Target, pyruvate synthase from an unclassified Candidatus Bathyarchaeota (possibly a single domain of the enzyme): MVDEIRLHGMGGQGVVACGELIAIAASYEDKFCRAFPMYGSARRGAPVLAFAQIGTKDEATRSMIYNPEYLLVLDPPMPEAMDVTQGLKERGVIIYNTTRTPDEAKAIFKKNIRRIGVVDATGIAVELIGRPIPNTVMLGTLAKTTGILKMESIFKAIDKRFPPKLAEPNKRAAQAGYDRATVKDYGK

Starting design, a minibinder of 85 residues: GLEELVEKIKEILEVLAEIVKELKEEAEEQAKTSDDESAEEAYIGFLFGYRTAVVNITIAIKDDDLAKRLNEKFLELNPDYDELS

Backbone model:
């Protein structure tokens, strides 16, 4: 089974790096993992896509993920400006950086989803890191919403990715993303 | 051993970073004289392919300290990466 994640945001929000952190975290759990950007999309101030795959190598591919199970939306206004849910699997899961409630956020997406996790990741990042870079906060919310990664693995990934001075505040930000997220199920 | 391999990989990262600098300069020159974005696309595509290779190497290395050193070397050599990612 392969968990397929598509990440959406704007240049400078750490979208590609977020996918990298997911793959690194999965490697600490002895899972097959891949992460890759959508080539040609990453520019400062422009929409950016990235992809992550976690699971067994039997079904993992390097191709763009057109039918993800999970969406990680790092940019708060983006879903109102464009349809980020194109190709999201029926009853998929969304993890969204927003100050809105789950029901308010779900209404924006107009998709039959089974779960949404919301968090004010930009606000937490400013508070705990000093910069509006939501990516590590979003990792904590991903863990809470989906359980596909353990927080310990996310911390190890942050330690591997960042020098110590940057790793410590980012680990606190990831924990806050876990603790402060609101998750809602939409039953079947 | 593994430390010697990592030092050789760092040398390769330096060569690739010089190519990144050249691609960036060509993109900046093209932007001055043309609406064509082909040089910008080449620059970004190369940089991200280069990063993808480094990330996969750091995942493959069992020694976390050596993997961290490669990642730190990449980020030191390629300061634009975080702004673009």
């Amino acid at each position: 089974m392969v968990d397929e994640i598509r990440l959406h945001g704007m240049g400078g929000q750490g979208v590609v790096a977020c996918g990298e952190l997911i793959a690194i975290a999965a490697s600490y759990e002895d899972k097959f993992c891949r992460a890759f950007p959508m080539y040609g999309s990453a520019r400062r101030g422009a929409p950016v896509l990235a992809f992550a795959q976690i699971g067994t190598k039997d079904e993992a591919t390097r191709s763009m993920i057109y039918n993800p199970e999970y969406l990680l939306v790092l940019d708060p206004p983006m879903p109102e400006a464009m349809d980020v849910t194109q190709g999201l699997k029926e009853r998929g899961v969304i993890i969204y950086n927003t100050t809105r409630t789950p029901d308010e956020a779900k209404a924006i997406f107009k998709k039959n989803i089974r779960r949404i996790g919301v968090v004010d990741a930009t606000g937490i990042a400013v508070e705990l890191i000093g910069r509006p870079i939501p990516n590590t906060v979003m990792l904590g919310t991903l863990a809470k919403t989906t359980g596909i990664l353990k927080m310990e693995s996310i911390f190890k990934a942050i330690d591997k990715r960042f020098p110590p001075k940057l790793a410590e505040p980012n680990k606190r930000a990831a924990q806050a993303g876990y603790d402060r997220a609101t998750v809602k199920d939409y039953g079947k | 051993g593994l430390e010697e391999l990592v030092e050789k990989i760092k040398e390769i990262l330096e060569v690739l970073a010089e190519i990144v600098k050249e691609l960036k300069e060509e993109a900046e020159e093209q932007a001055k004289t043309s609406d064509d974005e082909s040089a910008e696309e080449a620059y970004i595509g190369f940089l991200f392919g280069y990063r993808t290779a480094v990330v996969n190497i750091t995942i493959a290395i069992k020694d976390d300290d050596l993997a961290k050193r490669l990642n730190e070397k990449f980020l030191e050599l390629n300061p634009d990466y975080d702004e673009l990612s």

The site on the target included a glycine-rich loop around G12, a helix bearing V16, E20, I24 and Y28, and a stretch from C33 to R44, with basic residues at R43, R44, K160 and R161. The binder began with its second helix laid across this surface, its third helix against target Y28, K160 and R161, and its C-terminal tail beside the glycine-rich loop. All structures and binding outcomes described here were computed, not measured.

Each candidate was made from the best design so far, the incumbent, and compared with it. Replacements always refer to binder residues.

## Candidate 1: E72->K

The E72->K variant was predicted to associate with the target about as readily as the incumbent. In the third helix, E72 had only grazed target P163, and the lysine found no lasting partner. With so little contact, the charge reversal apparently mattered little, and it was not kept.

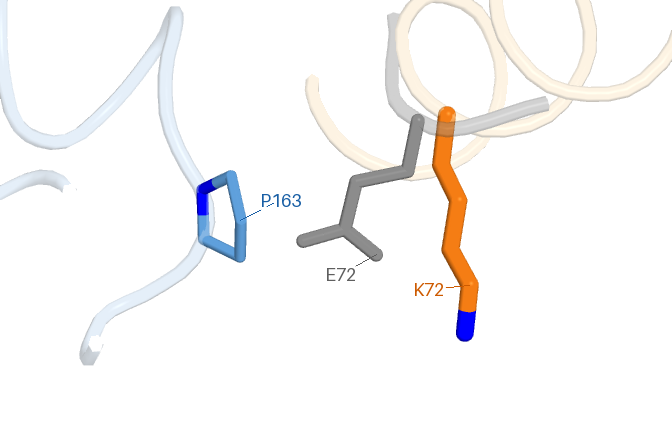
E72->K near target P163, with the old side chain in gray, the new one in orange and the target's residues in blue. Each close-up shows one of several predicted models, with close polar atoms joined by dashes; the description keeps to bonds found in a majority of the models.

## Candidate 2: E41->Y

Following E41->Y, the binder was expected to hold the target about as tightly as before. This second-helix position traded a marginal contact with target R43 for equally marginal ones with G40 and S41. The ring seemed to find nothing substantial to rest against, and E41 stayed.

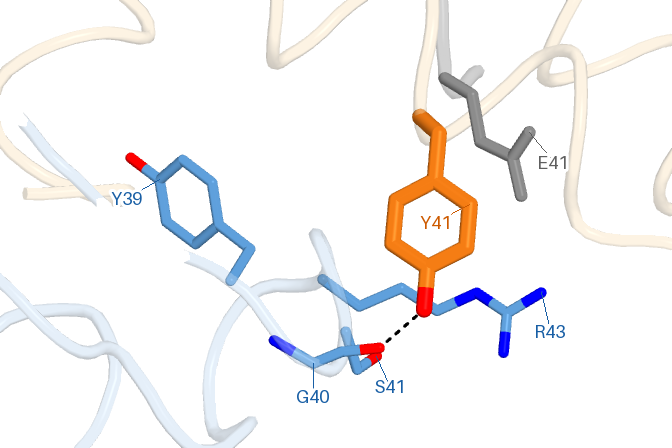
E41->Y with target Y39, G40, S41 and R43.

## Candidate 3: D82->L

D82->L gave a worse predicted binder and was dropped. In the tail, D82 had formed a salt bridge with target R161, which leucine merely brushed. Binder L75 also lost its packing against R161, although binder S85 gained a backbone hydrogen bond to target G14. Exchanging a small acid for a hydrophobic group in these basic surroundings was the likely cost.

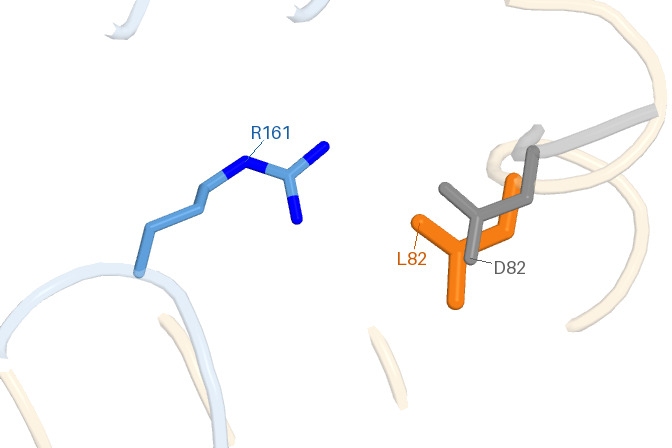
D82->L beside target R161.

## Candidate 4: E37->D

In the E37->D variant, modelled recognition of the target roughly equalled the incumbent's. The loop residue E37 had made a salt bridge with target R43, whereas the shorter aspartate held no stable contact. That bridge therefore appeared to contribute little, and the incumbent stood.

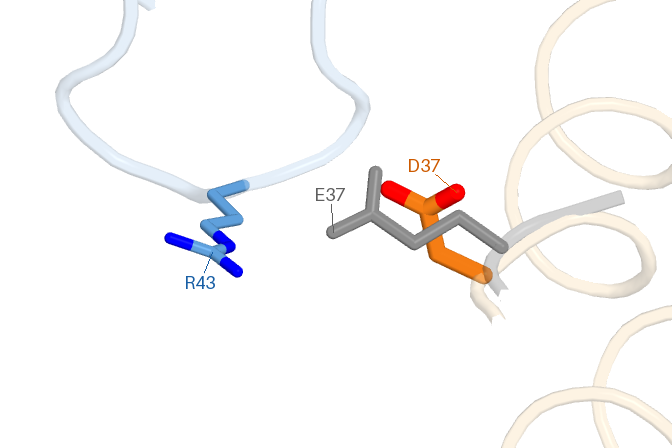
E37->D beside target R43.

## Candidate 5: I59->N

With I59->N, the binder was predicted to associate less readily. From the second helix, I59 had rested against target A23, I24 and S27; asparagine kept I24 and S27 but lost A23. A polar amide probably suited this largely nonpolar patch less well than a branched hydrocarbon, and I59 was retained.

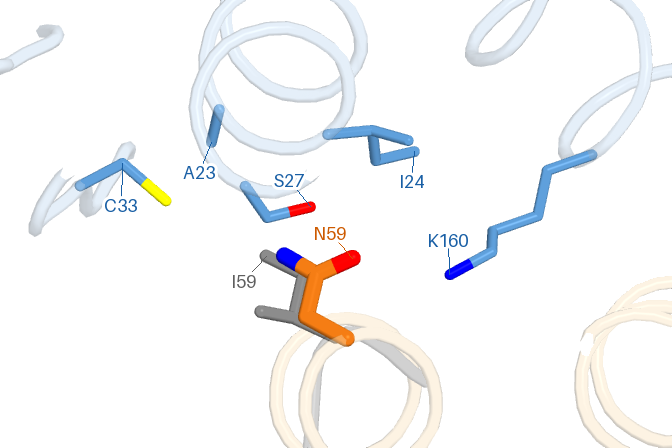
I59->N among target A23, I24, S27, C33 and K160.

## Candidate 6: T52->M and S85->I

Following T52->M and S85->I, predicted binding was far weaker, and neither was kept. T52, in the second helix, had lightly touched target A35, P37 and Y39, while the terminal S85 had made backbone hydrogen bonds with target V15 and V16. The variant could not be placed reliably on the target. Either larger side chain might have crowded the interface, but their effects could not be separated.

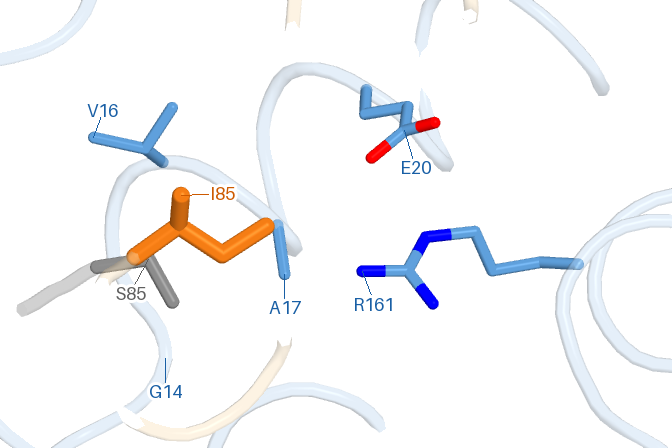
S85->I with target G14, V16, A17, E20 and R161.

## Candidate 7: F48->V and E83->R

F48->V with E83->R made a worse binder in the prediction, and both were discarded. F48 had reached from the second helix to target V16, P37, Y39 and A42, and the tail's E83 had bonded backbone to backbone with target G12. No dependable bound arrangement emerged. Lost aromatic packing and a positive charge added near a basic surface were both plausible causes.

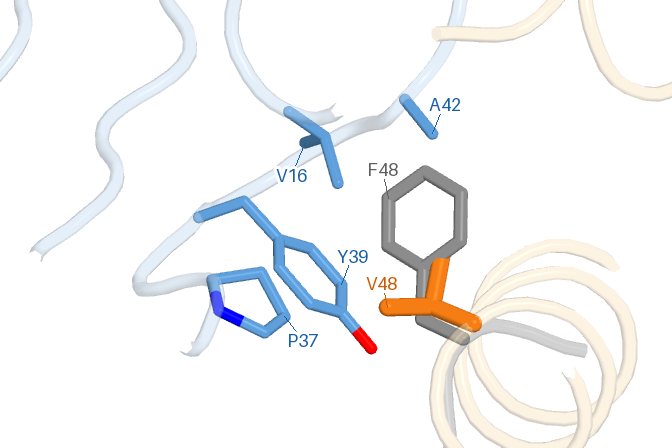
F48->V among target V16, P37, Y39 and A42.

## Candidate 8: S85->V

In the S85->V variant, computed recognition was about level with the incumbent's. Valine packed against target V16, and the residue's backbone hydrogen bonds shifted from target V15 and V16 to G14 and V15. Binder E83 lost its backbone bond to target G12, so gains and losses may have cancelled. Valine was not adopted, but it showed that a branched nonpolar residue could be tolerated here.

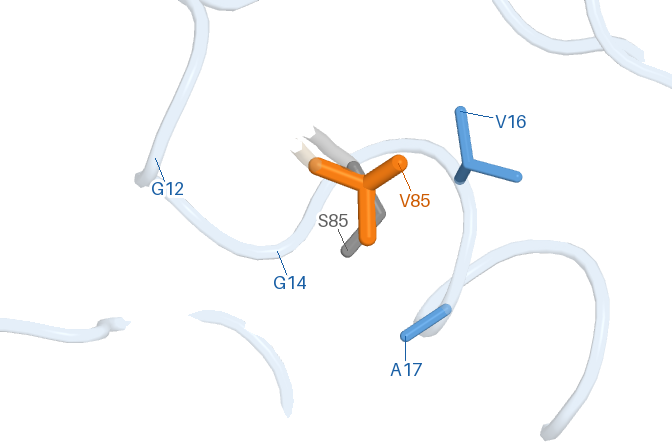
S85->V with target G12, G14, V16 and A17.

## Candidate 9: L75->F and S85->N

The variant carrying L75->F and S85->N was predicted to associate more readily, and it became the incumbent. In the third helix, F75 lay against target R161 as leucine had, now offering an aromatic face to the arginine. N85 made the same contacts as valine had and added a hydrogen bond to the backbone of target A17. Elsewhere, binder N71 gained a hydrogen bond to the backbone of target K160, while binder E83 lost its bond to target G12. The ring, the amide or both could have produced the gain, since neither was tested alone.

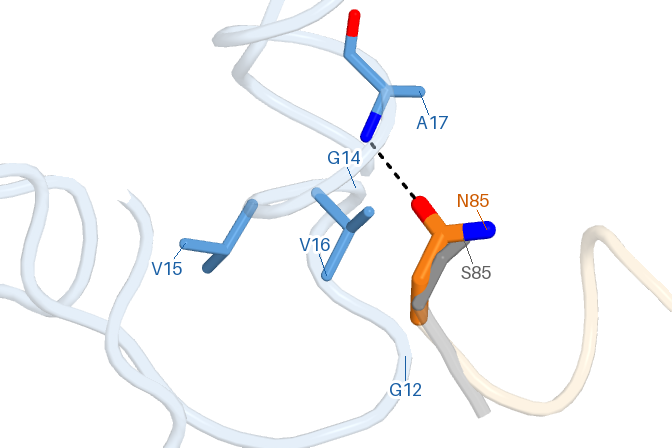
S85->N with target G12, G14, V15, V16 and A17.

## Candidate 10: E40->K and R51->I

After E40->K and R51->I, both in the second helix, the binder was expected to bind far less tightly. E40 had skimmed target R43. R51 had packed against target E20 and formed a salt bridge with it, while lying close to the like charge of target R161. The variant had no trustworthy placement, so the explanation remained tentative: lysine may have been repelled by the target's arginines, or isoleucine may have left E20 short of a polar partner. Neither was carried forward.

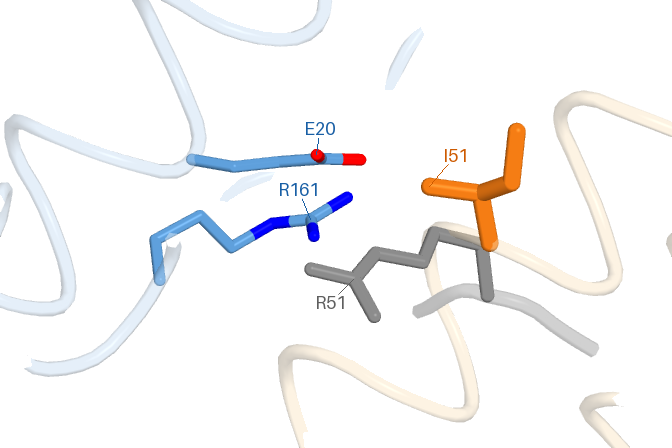
R51->I with target E20 and R161.

## Candidate 11: R51->S

R51->S yielded a better predicted binder and was carried forward. Serine gave up the salt bridge but hydrogen-bonded to both target E20 and R161, probably relieving repulsion with R161 while still giving E20 a polar partner.

The surrounding contacts also changed. Binder E40 gained a hydrogen bond to the backbone of target R44, binder I44 packed against target R43, and binder N71 bonded to target R161. Binder D82 lost its salt bridge with that arginine.

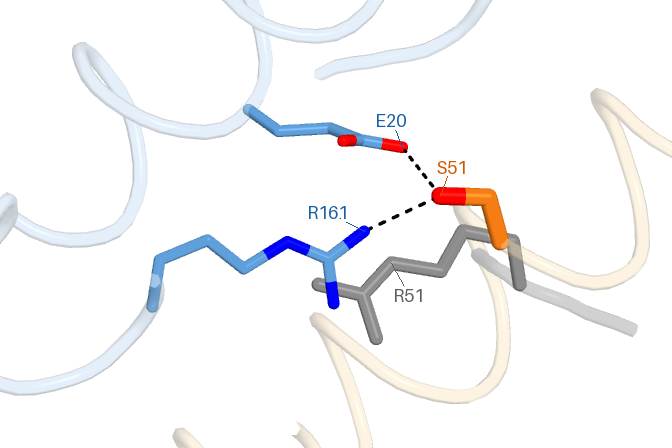
R51->S with target E20 and R161.

## Candidate 12: N56->D

In the N56->D variant, predicted recognition improved over the incumbent's, and the replacement was kept. N56, in the second helix, had lacked a consistent partner, whereas aspartate formed a salt bridge with target R62. Because the two side chains are nearly the same size and shape, the added charge was the likely source of the gain.

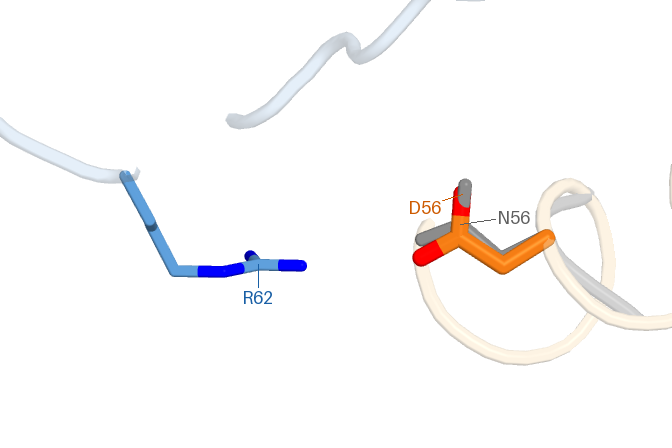
N56->D beside target R62.

## Candidate 13: E40->D and T58->Y

With E40->D and T58->Y, the binder was computed to associate far less readily, and the incumbent stood. E40 had leaned on target R44 and bonded to its backbone. Further along the second helix, T58 had made a backbone hydrogen bond to target K160. The variant's position on the target was uncertain. Aspartate might have fallen short of R44, or tyrosine might have been too bulky, but neither could be singled out.

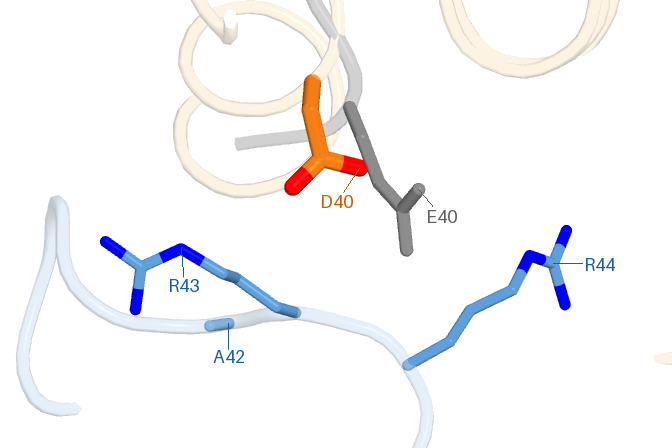
E40->D with target A42, R43 and R44, the variant superimposed on the earlier design's pose.

## Candidate 14: D64->E

Following D64->E, modelled binding was about as tight as the incumbent's. Either acid at this third-helix position packed against target Y28, hydrogen-bonded to it and formed a salt bridge with target K160. The extra methylene seemed to be accommodated without benefit, and D64 remained.

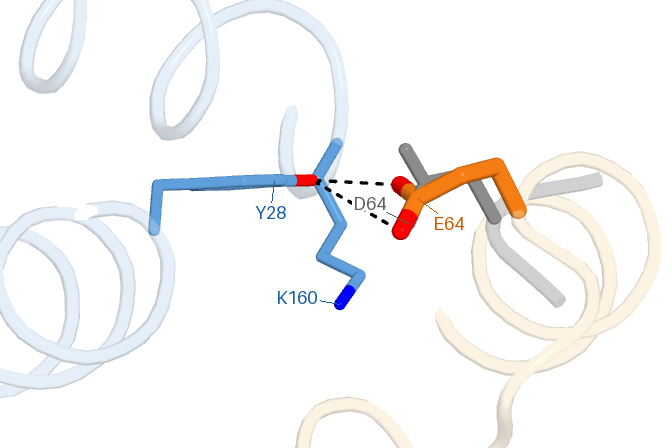
D64->E with target Y28 and K160.

## Candidate 15: D82->H

D82->H produced a worse predicted binder and was set aside. By now D82 only grazed target G12, and histidine added just faint contacts with target F162 and L166, which did not explain the result. Nearby, however, binder E83 lost its backbone bond to target G12 and its salt bridge with target R44, both present in the incumbent, and binder N85 lost a hydrogen bond to the backbone of target V16. New packing of binder I44 against target R44 evidently did not compensate. As leucine had also fared worse here, aspartate may have helped position the tail even without a salt bridge of its own.

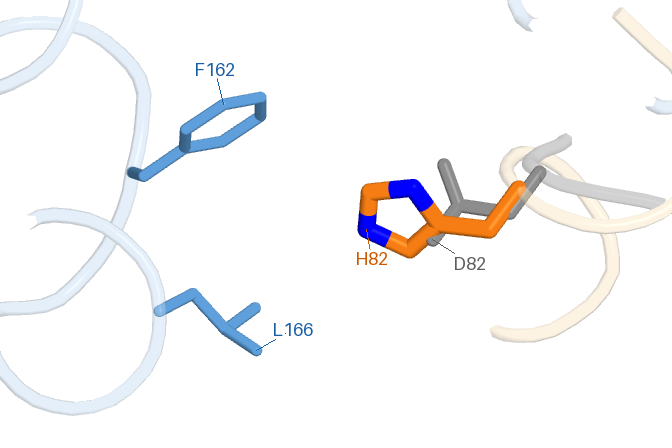
D82->H near target F162 and L166.

## The resulting design and the target's preferences

The best design was candidate 12, which carried R51->S, N56->D, L75->F and S85->N. It was predicted to bind far better than the starting design, and its interface was modelled with confidence.

Final sequence: GLEELVEKIKEILEVLAEIVKELKEEAEEQAKTSDDESAEEAYIGFLFGYSTAVVDITIAIKDDDLAKRLNEKFFELNPDYDELN

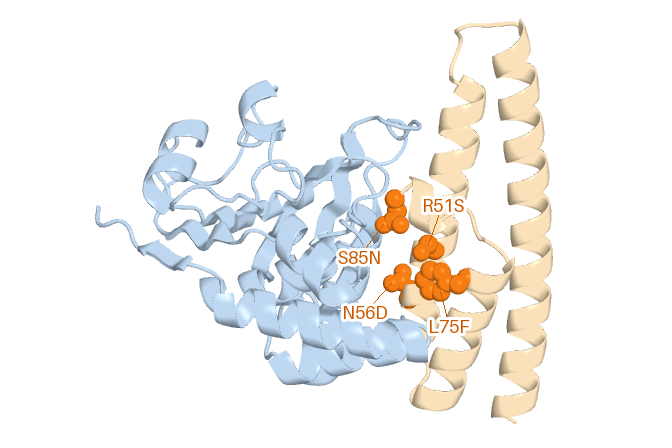
The whole final complex, with the target in pale blue, the binder in pale orange and the side chains that differ from the start as orange spheres.

Along the binder's second helix, the predictions favored hydrophobic packing interspersed with well-placed polar groups. I44, F48, V55 and I59 supplied the packing, although only I59 was tested alone. The clearest gains came from a small, neutral hydrogen-bonding residue at 51, facing target E20 and R161, and an acid at 56, facing target R62.

In the third helix, the favored design had an acid at 64, where either length served for target Y28 and K160, with N71 and F75 against target R161. Its tail kept aspartate at 82, paired E83 with target R44, and used N85 to bond with the target backbone from G12 to A17. F75 and N85 were supported only as a pair, and the replacements tried at binder positions 37, 41 and 72 made little difference.

The predictions disfavored a polar amide at 59 and leucine or histidine at 82, and preferred to keep a positive charge at 51 out of the way of target R161. They also went against F48->V with E83->R, and strongly against T52->M with S85->I, E40->K with R51->I, and E40->D with T58->Y, without showing which member of each pair to avoid.